Interviewer: The target is the HalOD1 output domain-containing protein from Halobaculum sp. DT92.

Target sequence: MIVPNGGHGTRERLRTPPAHAGEVVRCDPADPDTVVDAVVEAVARASGTEPLALSPLVGVVDPDALGAVLRVATSDSTISFRYHGHDVTVRGDGRVAASDPGA

Starting minibinder: PEIEPIIITFPRPSPEERRAAIAAAMMMMMRRRERLLERREEEDEEEEASMEIIEEEERLTITFYFVRYRRRSQ

Computed backbone of the complex, before any changes:
């Protein structure tokens, strides 16, 4: 079985979305479990790591505290932190993005 | 030492939203401090934490600074 090892021919999309930068995962900010899942998913996508292989988010930010902040947040409010080597931004409207800081 | 900021921004909060935002931020800091205390006895690193609140005309910004360093002979 020979699979192209370069990966250059895997897609011919006009503009490949930057999977590492600005990819948005949506959550329900009123539901903390969805927020945690979205953060983990965004970082997993940005890093190419399976969600279950990431370190626990609680080691960086307390999920209950995160939920408390989002309960008072407006749509333009943001929470930014570093998780698994990526800059994560959680918006009050439920948009979560992770970007690779590059070092 | 490494600095790991958590930055929270609330654009144009009402007085009630401002109060609630600060209260939520204080809870986040207290929860982090609790975990820090539990960790100090079991790990080889220490962490100092501080919080800076900056209020401007257009937004309230709360920044948590966590400075991590390896345990020293102190």
């Amino acid at each position: 079985m020979i699979v192209p090892n370069g990966g250059h021919g895997t897609r011919e999309r006009l503009r490949t979305p930057p999977a590492h930068a600005g990819e948005v995962v949506r959550c329900d900010p009123a539901d903390p479990d969805t927020v945690v899942d979205a953060v983990v998913e965004a970082v997993a996508r940005a890093s190419g790591t399976e969600p279950l292989a990431l370190s626990p988010l609680v080691g960086v930010v307390d999920p209950d505290a995160l939920g408390a902040v989002l309960r008072v947040a407006t749509s333009d409010s943001t929470i930014s932190f570093r998780y698994h080597g990526h800059d994560v931004t959680v918006r009050g409207d439920g948009r979560v993005a992770a970007s690779d800081p590059g070092a | 030492p490494e600095i790991e900021p958590i930055i929270i921004t609330f654009p144009r909060p009402s007085p009630e939203e401002r109060r609630a935002a600060i209260a939520a931020a204080m809870m986040m800091m207290m929860r982090r401090r609790e975990r820090l205390l539990e960790r100090r006895e079991e790990e080889d690193e220490e962490e100092e934490a501080s919080m800076e609140i900056i209020e401007e005309e257009e937004r309230l910004t709360i920044t948590f600074y966590f400075v991590r360093y390896r345990r020293r002979s102190q």

Designer: All the structures and binding effects here are predicted by computation, and none is a laboratory measurement.

Interviewer: How does the binder fare with Ala24Arg + Arg35Thr?

Designer: It scores below the starting design, which remains the incumbent. Both positions lie in the binder's first helix. Arg24 keeps alanine's contacts with target Ala68 and Val69 and reaches Val72, but neighbouring binder residues lose contact with that patch. Thr35 gives up arginine's hydrogen bond to the target's Val58 backbone. Crowding at 24, the shorter reach at 35, or both could be responsible.

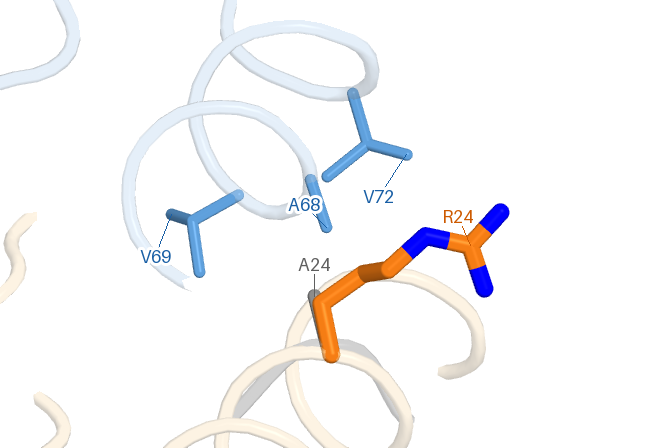
Ala24Arg beside target Ala68, Val69 and Val72, with the old side chain gray, the new one orange and target residues blue. These views use one predicted model apiece and draw its polar contacts as dashes; some don't hold up in repeat predictions, and the text doesn't count them.

Interviewer: What about Ile7Leu + Arg31Tyr?

Designer: That comes out behind in the prediction. In the binder's first strand, Leu7 preserves the backbone hydrogen bond with target Ser80. On the helix, Tyr31 gains a hydrogen bond to the target's Val58 backbone but, being uncharged, forfeits the salt bridges to Asp62 and Asp64. Binder Arg32 also loses its bond to the target's Val60 backbone, so the exchange may be a net loss.

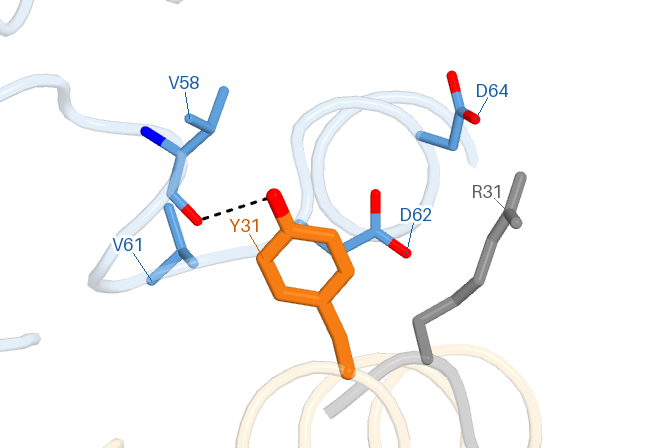
Arg31Tyr with target Val58, Val61, Asp62 and Asp64.

Interviewer: And Glu2Pro + Ile7Leu + Ala24Tyr?

Designer: This mutant scores far below the incumbent, and the prediction cannot place it reliably on the target. Binder Glu2 has no lasting contact to lose, while Ala24 sits close against target Ala68 and Val69. A ring may be too large there, though the other substitutions could share the blame.

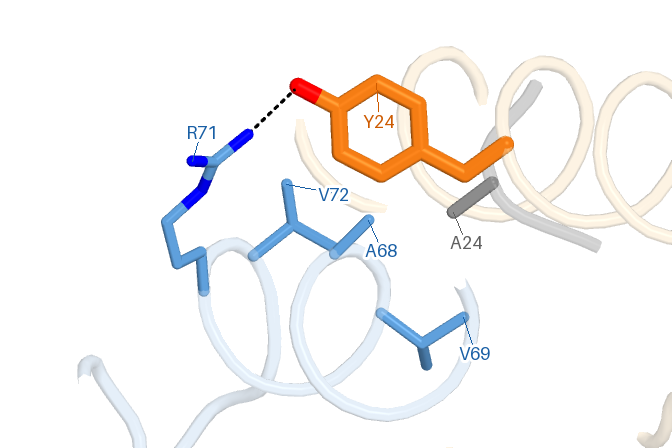
Ala24Tyr with target Ala68, Val69, Arg71 and Val72.

Interviewer: Next is Ile7His + Ile8Tyr + Arg32Asn.

Designer: It falls far behind, with no dependable binding position. In the incumbent, Ile7 pairs with target Ser80, Ile8 rests against the hydrophobic Val69 and Ile79, and Arg32 bonds to the Val60 backbone. Tyrosine might overfill its site and asparagine might fall short, but I cannot separate the effects.

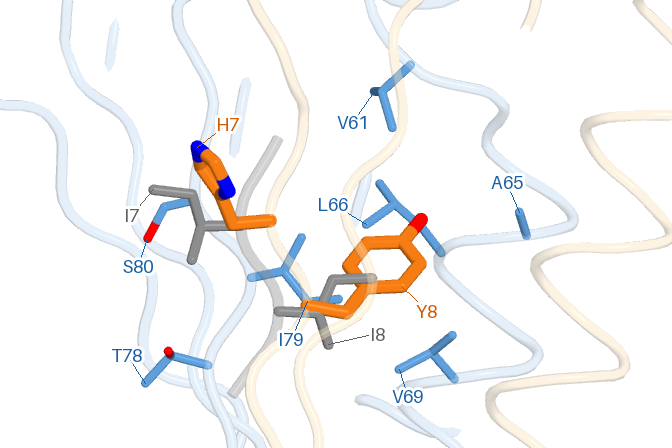
Ile8Tyr and Ile7His with target Val61, Ala65, Leu66, Val69, Thr78, Ile79 and Ser80.

Interviewer: What happens with Thr9Ile + Pro11Arg?

Designer: The pair scores below the incumbent. Ile9 retains the strand's backbone bond with target Thr78, although it has no hydroxyl to offer. Proline touches both Asp76 and Ser77 in a target loop, whereas Arg11 touches only Asp76 and forms no salt bridge. Binder Arg31 also loses its salt bridge to target Asp64. Proline's rigid ring may fit this loop better.

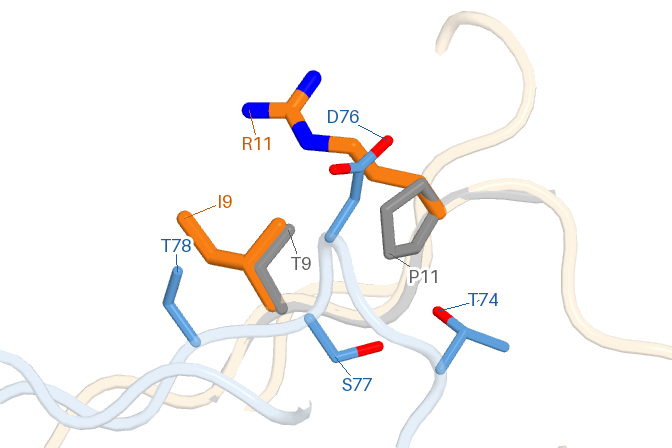
Pro11Arg and Thr9Ile with target Thr74, Asp76, Ser77 and Thr78.

Interviewer: How about Pro5Leu + Ile8Met?

Designer: This comes out ahead in the prediction and becomes the incumbent. Leu5, like proline, only grazes the target's strand. Met8 keeps target Ile79 but lets go of Val69. Binder Glu17 now meets target Val72 and Ala73 and bonds to the Thr74 backbone, while binder Phe10 and Ala24 shed some contacts. Flexible methionine or a strand freed of proline might allow better seating, but neither substitution is isolated.

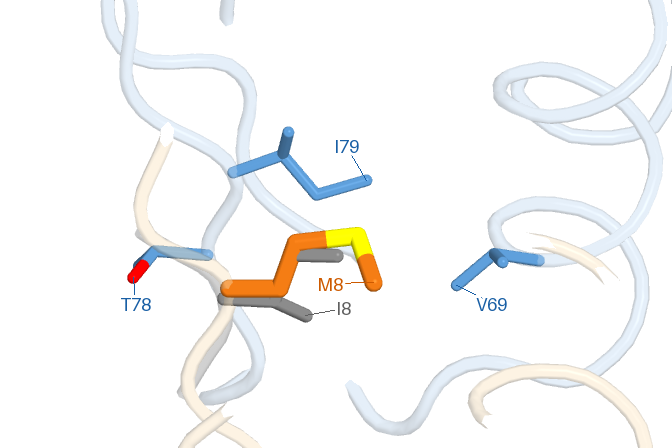
Ile8Met with target Val69, Thr78 and Ile79.

Interviewer: Building on that, what does Ile6Met + Ala24Glu + Arg35Lys do?

Designer: It scores below the new incumbent. Met6 adds target Ile79 to its contacts with Val61 and Phe81. However, Glu24 trades target Ala65 for Ala68, bringing a charge to a nonpolar patch, and Lys35 no longer holds Val58. Binder Glu17 loses its recent gains too. Those losses plausibly outweigh the extra packing along the strand.

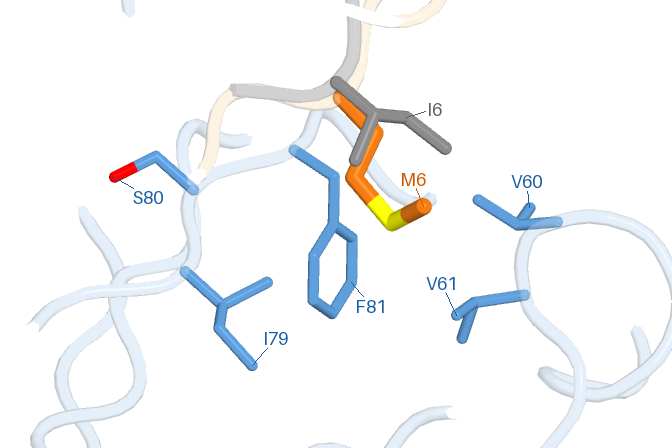
Ile6Met with target Val60, Val61, Ile79, Ser80 and Phe81.

Interviewer: And Met29Phe + Val67Ile?

Designer: The prediction is about level, so the incumbent stays. Position 29 in the binder's helix and position 67 in its third strand make no persistent target contact before or after. Both remain hydrophobic, which probably helps explain the tolerance.

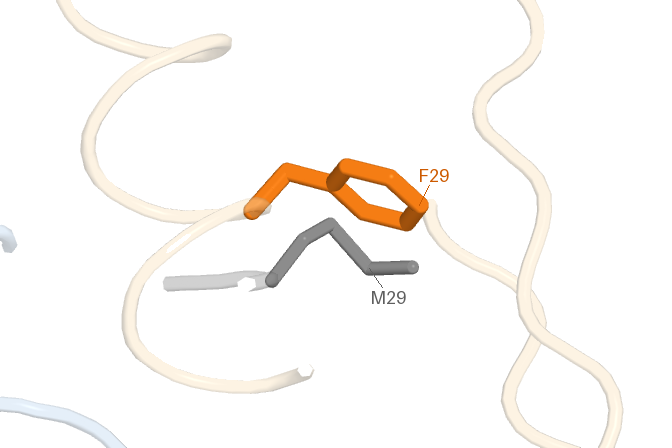
Met29Phe, with no target residue near enough to draw.

Interviewer: What about Phe64Leu + Tyr65Arg?

Designer: This mutant scores above the incumbent and replaces it. Both positions belong to the binder's third strand, and neither engages the target with its old or new side chain. Elsewhere, binder Met28 gains contact with target Leu66. An indirect effect on the binder's fold is possible, but the contacts do not really explain the gain.

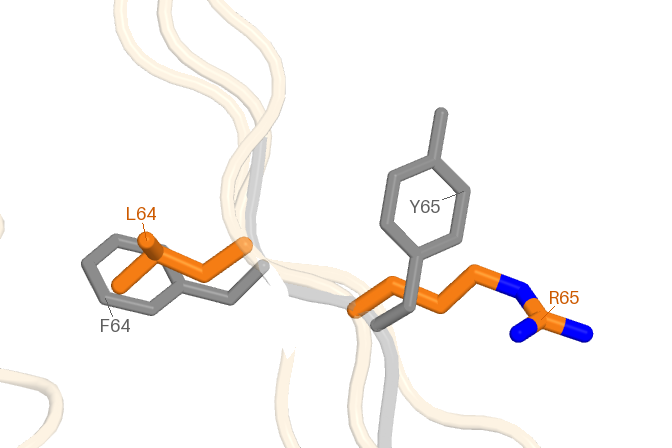
Phe64Leu and Tyr65Arg, with no target residue within drawing range.

Interviewer: Next comes Leu5Val + Ile6Pro + Phe10Arg.

Designer: It comes out far behind, and no trustworthy complex emerges. Binder Leu5 is peripheral, but Ile6 lies against target Ile79, and Phe10 covers Val69, Val72 and Ala73. Proline can distort a strand, and arginine puts a charge where a hydrophobic ring sat. Either could undo the fit.

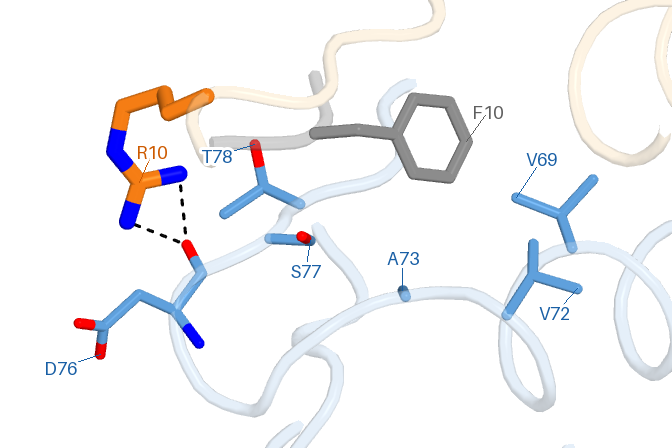
Phe10Arg with target Val69, Val72, Ala73, Asp76, Ser77 and Thr78.

Interviewer: How does Leu5Met + Arg31Glu compare?

Designer: It roughly ties with the incumbent and is not carried forward. Met5 skims the same target strand as leucine. Glu31 still touches target Asp62 but loses the salt bridge. A charge reversal beside an aspartate might be expected to hurt, so the tie suggests this bridge is dispensable, and that its loss alone may not explain the earlier Tyr31 result.

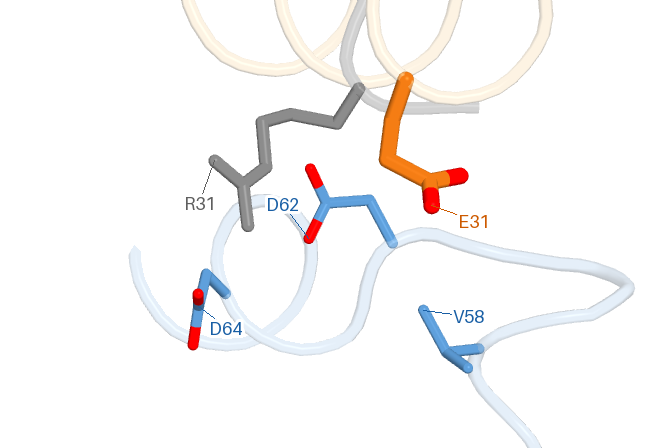
Arg31Glu with target Val58, Asp62 and Asp64.

Interviewer: And Met28Trp + Arg31Ala + Arg32Tyr?

Designer: That scores below the incumbent. Trp28 keeps methionine's contacts with target Val61, Ala65, Leu66 and Ile79 and adds Val69. Ala31 cannot form a salt bridge, and Tyr32 merely brushes target Val60, where arginine bonded to the backbone. Since Glu31 was tolerated, I suspect the lost bond at 32 or tryptophan's bulk. More contact need not mean a better fit.

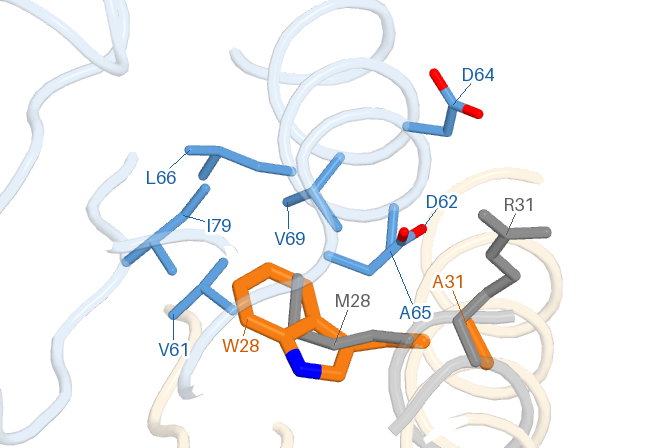
Met28Trp and Arg31Ala with target Val61, Asp62, Asp64, Ala65, Leu66, Val69 and Ile79.

Interviewer: What does Met27Arg + Arg35Tyr give?

Designer: It scores about the same, leaving the incumbent in place. On the binder's helix, Arg27 keeps target Ala65 but loses Asp64, despite their opposite charges. Tyr35 extends arginine's contact with target Val58 to Gly59. A small loss and gain may cancel, or neither may matter much.

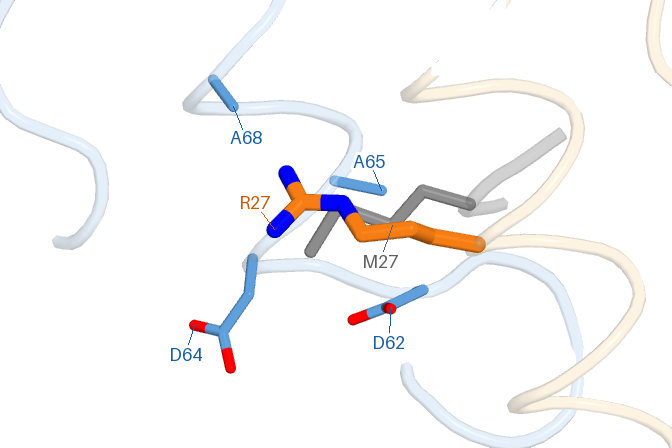
Met27Arg with target Asp62, Asp64, Ala65 and Ala68.

Interviewer: Now Leu5Lys + Arg32Pro?

Designer: This one lands behind in the prediction. Lys5 stays at the fringe, as leucine did. Pro32 loses the hydrogen bond to the target's Val60 backbone, and binder Arg35 slips off target Val58. Proline cannot donate a hydrogen bond and tends to kink helices, making it the likelier cause.

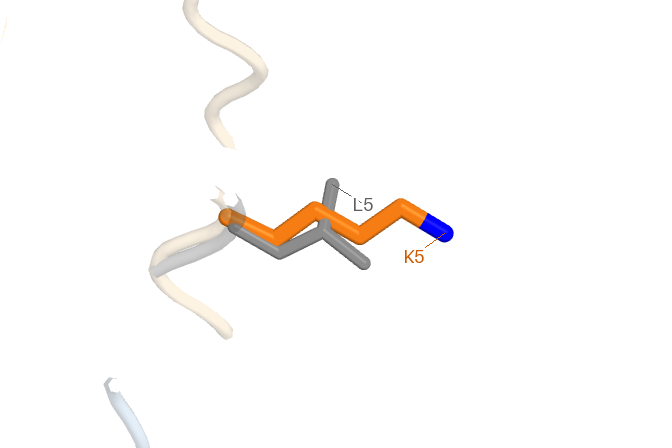
Leu5Lys, with no target residue close enough to show.

Interviewer: How about Leu5Tyr + Phe10Tyr + Arg35Tyr?

Designer: It scores above the incumbent and takes over. Tyr5 remains in glancing contact with target Ser80, Phe81 and Arg82. Tyr10 keeps an aromatic ring on Val72 and Ala73 but releases Val69, and binder Met28 loses target Val61. Tyr35 again spans Val58 and Gly59, where the target's lack of a side chain may leave room for a flat ring. Still, Tyr35 also appeared in a level mutant, so the credit belongs to the combination.

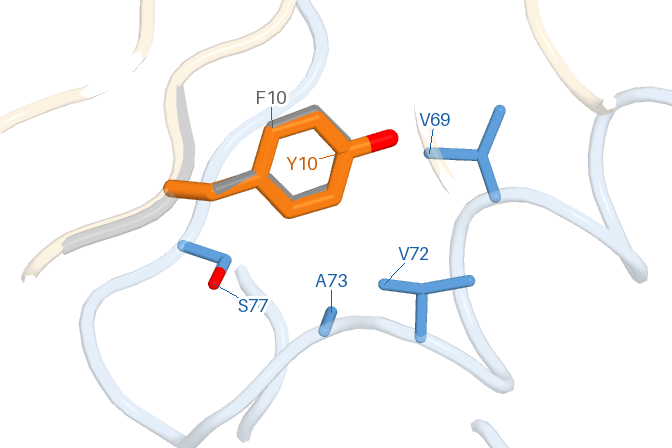
Phe10Tyr with target Val69, Val72, Ala73 and Ser77.

Interviewer: What happens with Ala24Glu + Met28Gln?

Designer: The mutant scores far below the incumbent and adopts a different pose. Binder Ala24 had been against target Ala68 and Val69, and Met28 against Ala65 and Ile79. Neither replacement keeps a stable contact. Making this face of the helix polar probably removes the hydrophobic match that positions it.

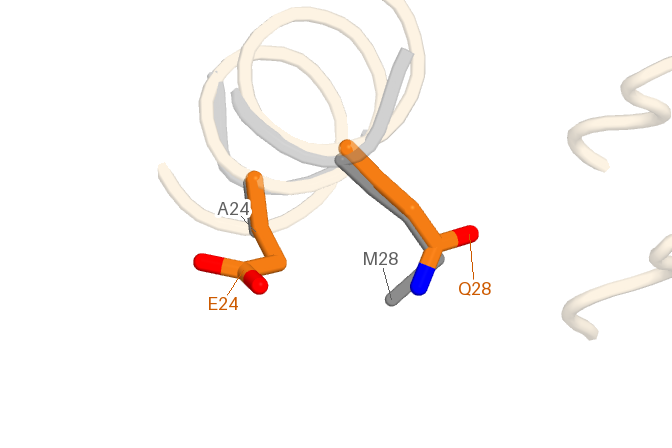
Met28Gln and Ala24Glu, with the old binder overlaid on the new pose and no target residue near enough to draw.

Interviewer: And Ile7Pro + Met28Phe?

Designer: It comes out behind, with a shifted pose. Pro7 lacks the amide hydrogen used in strand pairing, and the backbone bond with target Ser80 disappears. Phe28 holds neither of methionine's target partners, Ala65 and Ile79. Binder Ile6 also loses target Val61, and Arg31 its bridge to Asp64. Broken pairing, an ill-fitting ring or both could explain this.

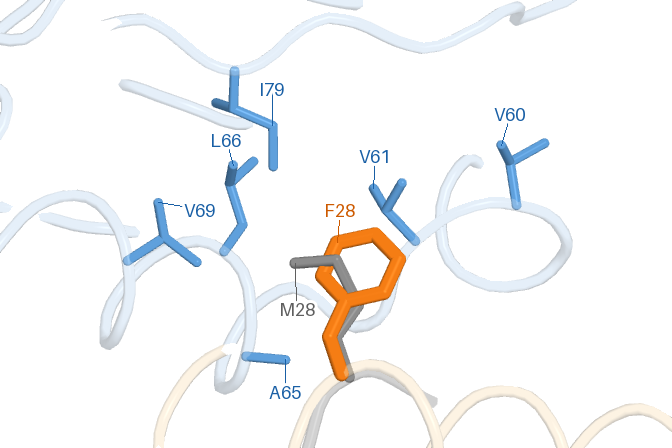
Met28Phe with target Val60, Val61, Ala65, Leu66, Val69 and Ile79.

Interviewer: Which design is best overall?

Designer: The one carrying Pro5Tyr + Ile8Met + Phe10Tyr + Arg35Tyr + Phe64Leu + Tyr65Arg. It scores far above the start, and its interface is predicted with confidence.

Final sequence: PEIEYIIMTYPRPSPEERRAAIAAAMMMMMRRREYLLERREEEDEEEEASMEIIEEEERLTITLRFVRYRRRSQ

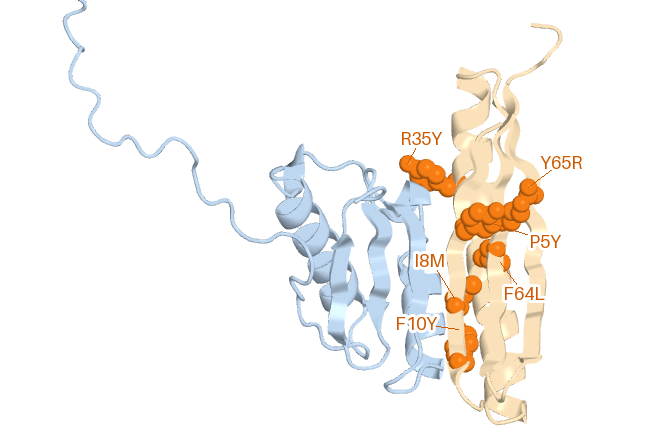
The whole final complex, with the target pale blue, the binder pale orange and side chains that differ from the start as orange spheres.

Interviewer: What does this target want from a binder?

Designer: The predictions favor a strand paired with the target's strand, through backbone bonds from binder positions 7 and 9 to Ser80 and Thr78. They favor flexible or branched hydrophobic residues at 6 and 8 against target Val61, Val69 and Ile79, an aromatic ring at 10 over Val72 and Ala73, and proline at 11 beside Asp76 and Ser77.

On the binder's helix, they favor a small alanine at 24 against target Ala68 and Val69, methionine at 28 against Ala65 and Ile79, and arginine at 32 reaching the Val60 backbone. Tyrosine at 35 fits over Val58 and Gly59. Positions 5 and 27, and the charge at 31, appear more forgiving.

They disfavor proline at binder positions 6, 7 and 32, charge at 10, and bulky or polar replacements at 24 and 28. Because every mutant combines substitutions, these preferences remain inferences from groups of changes.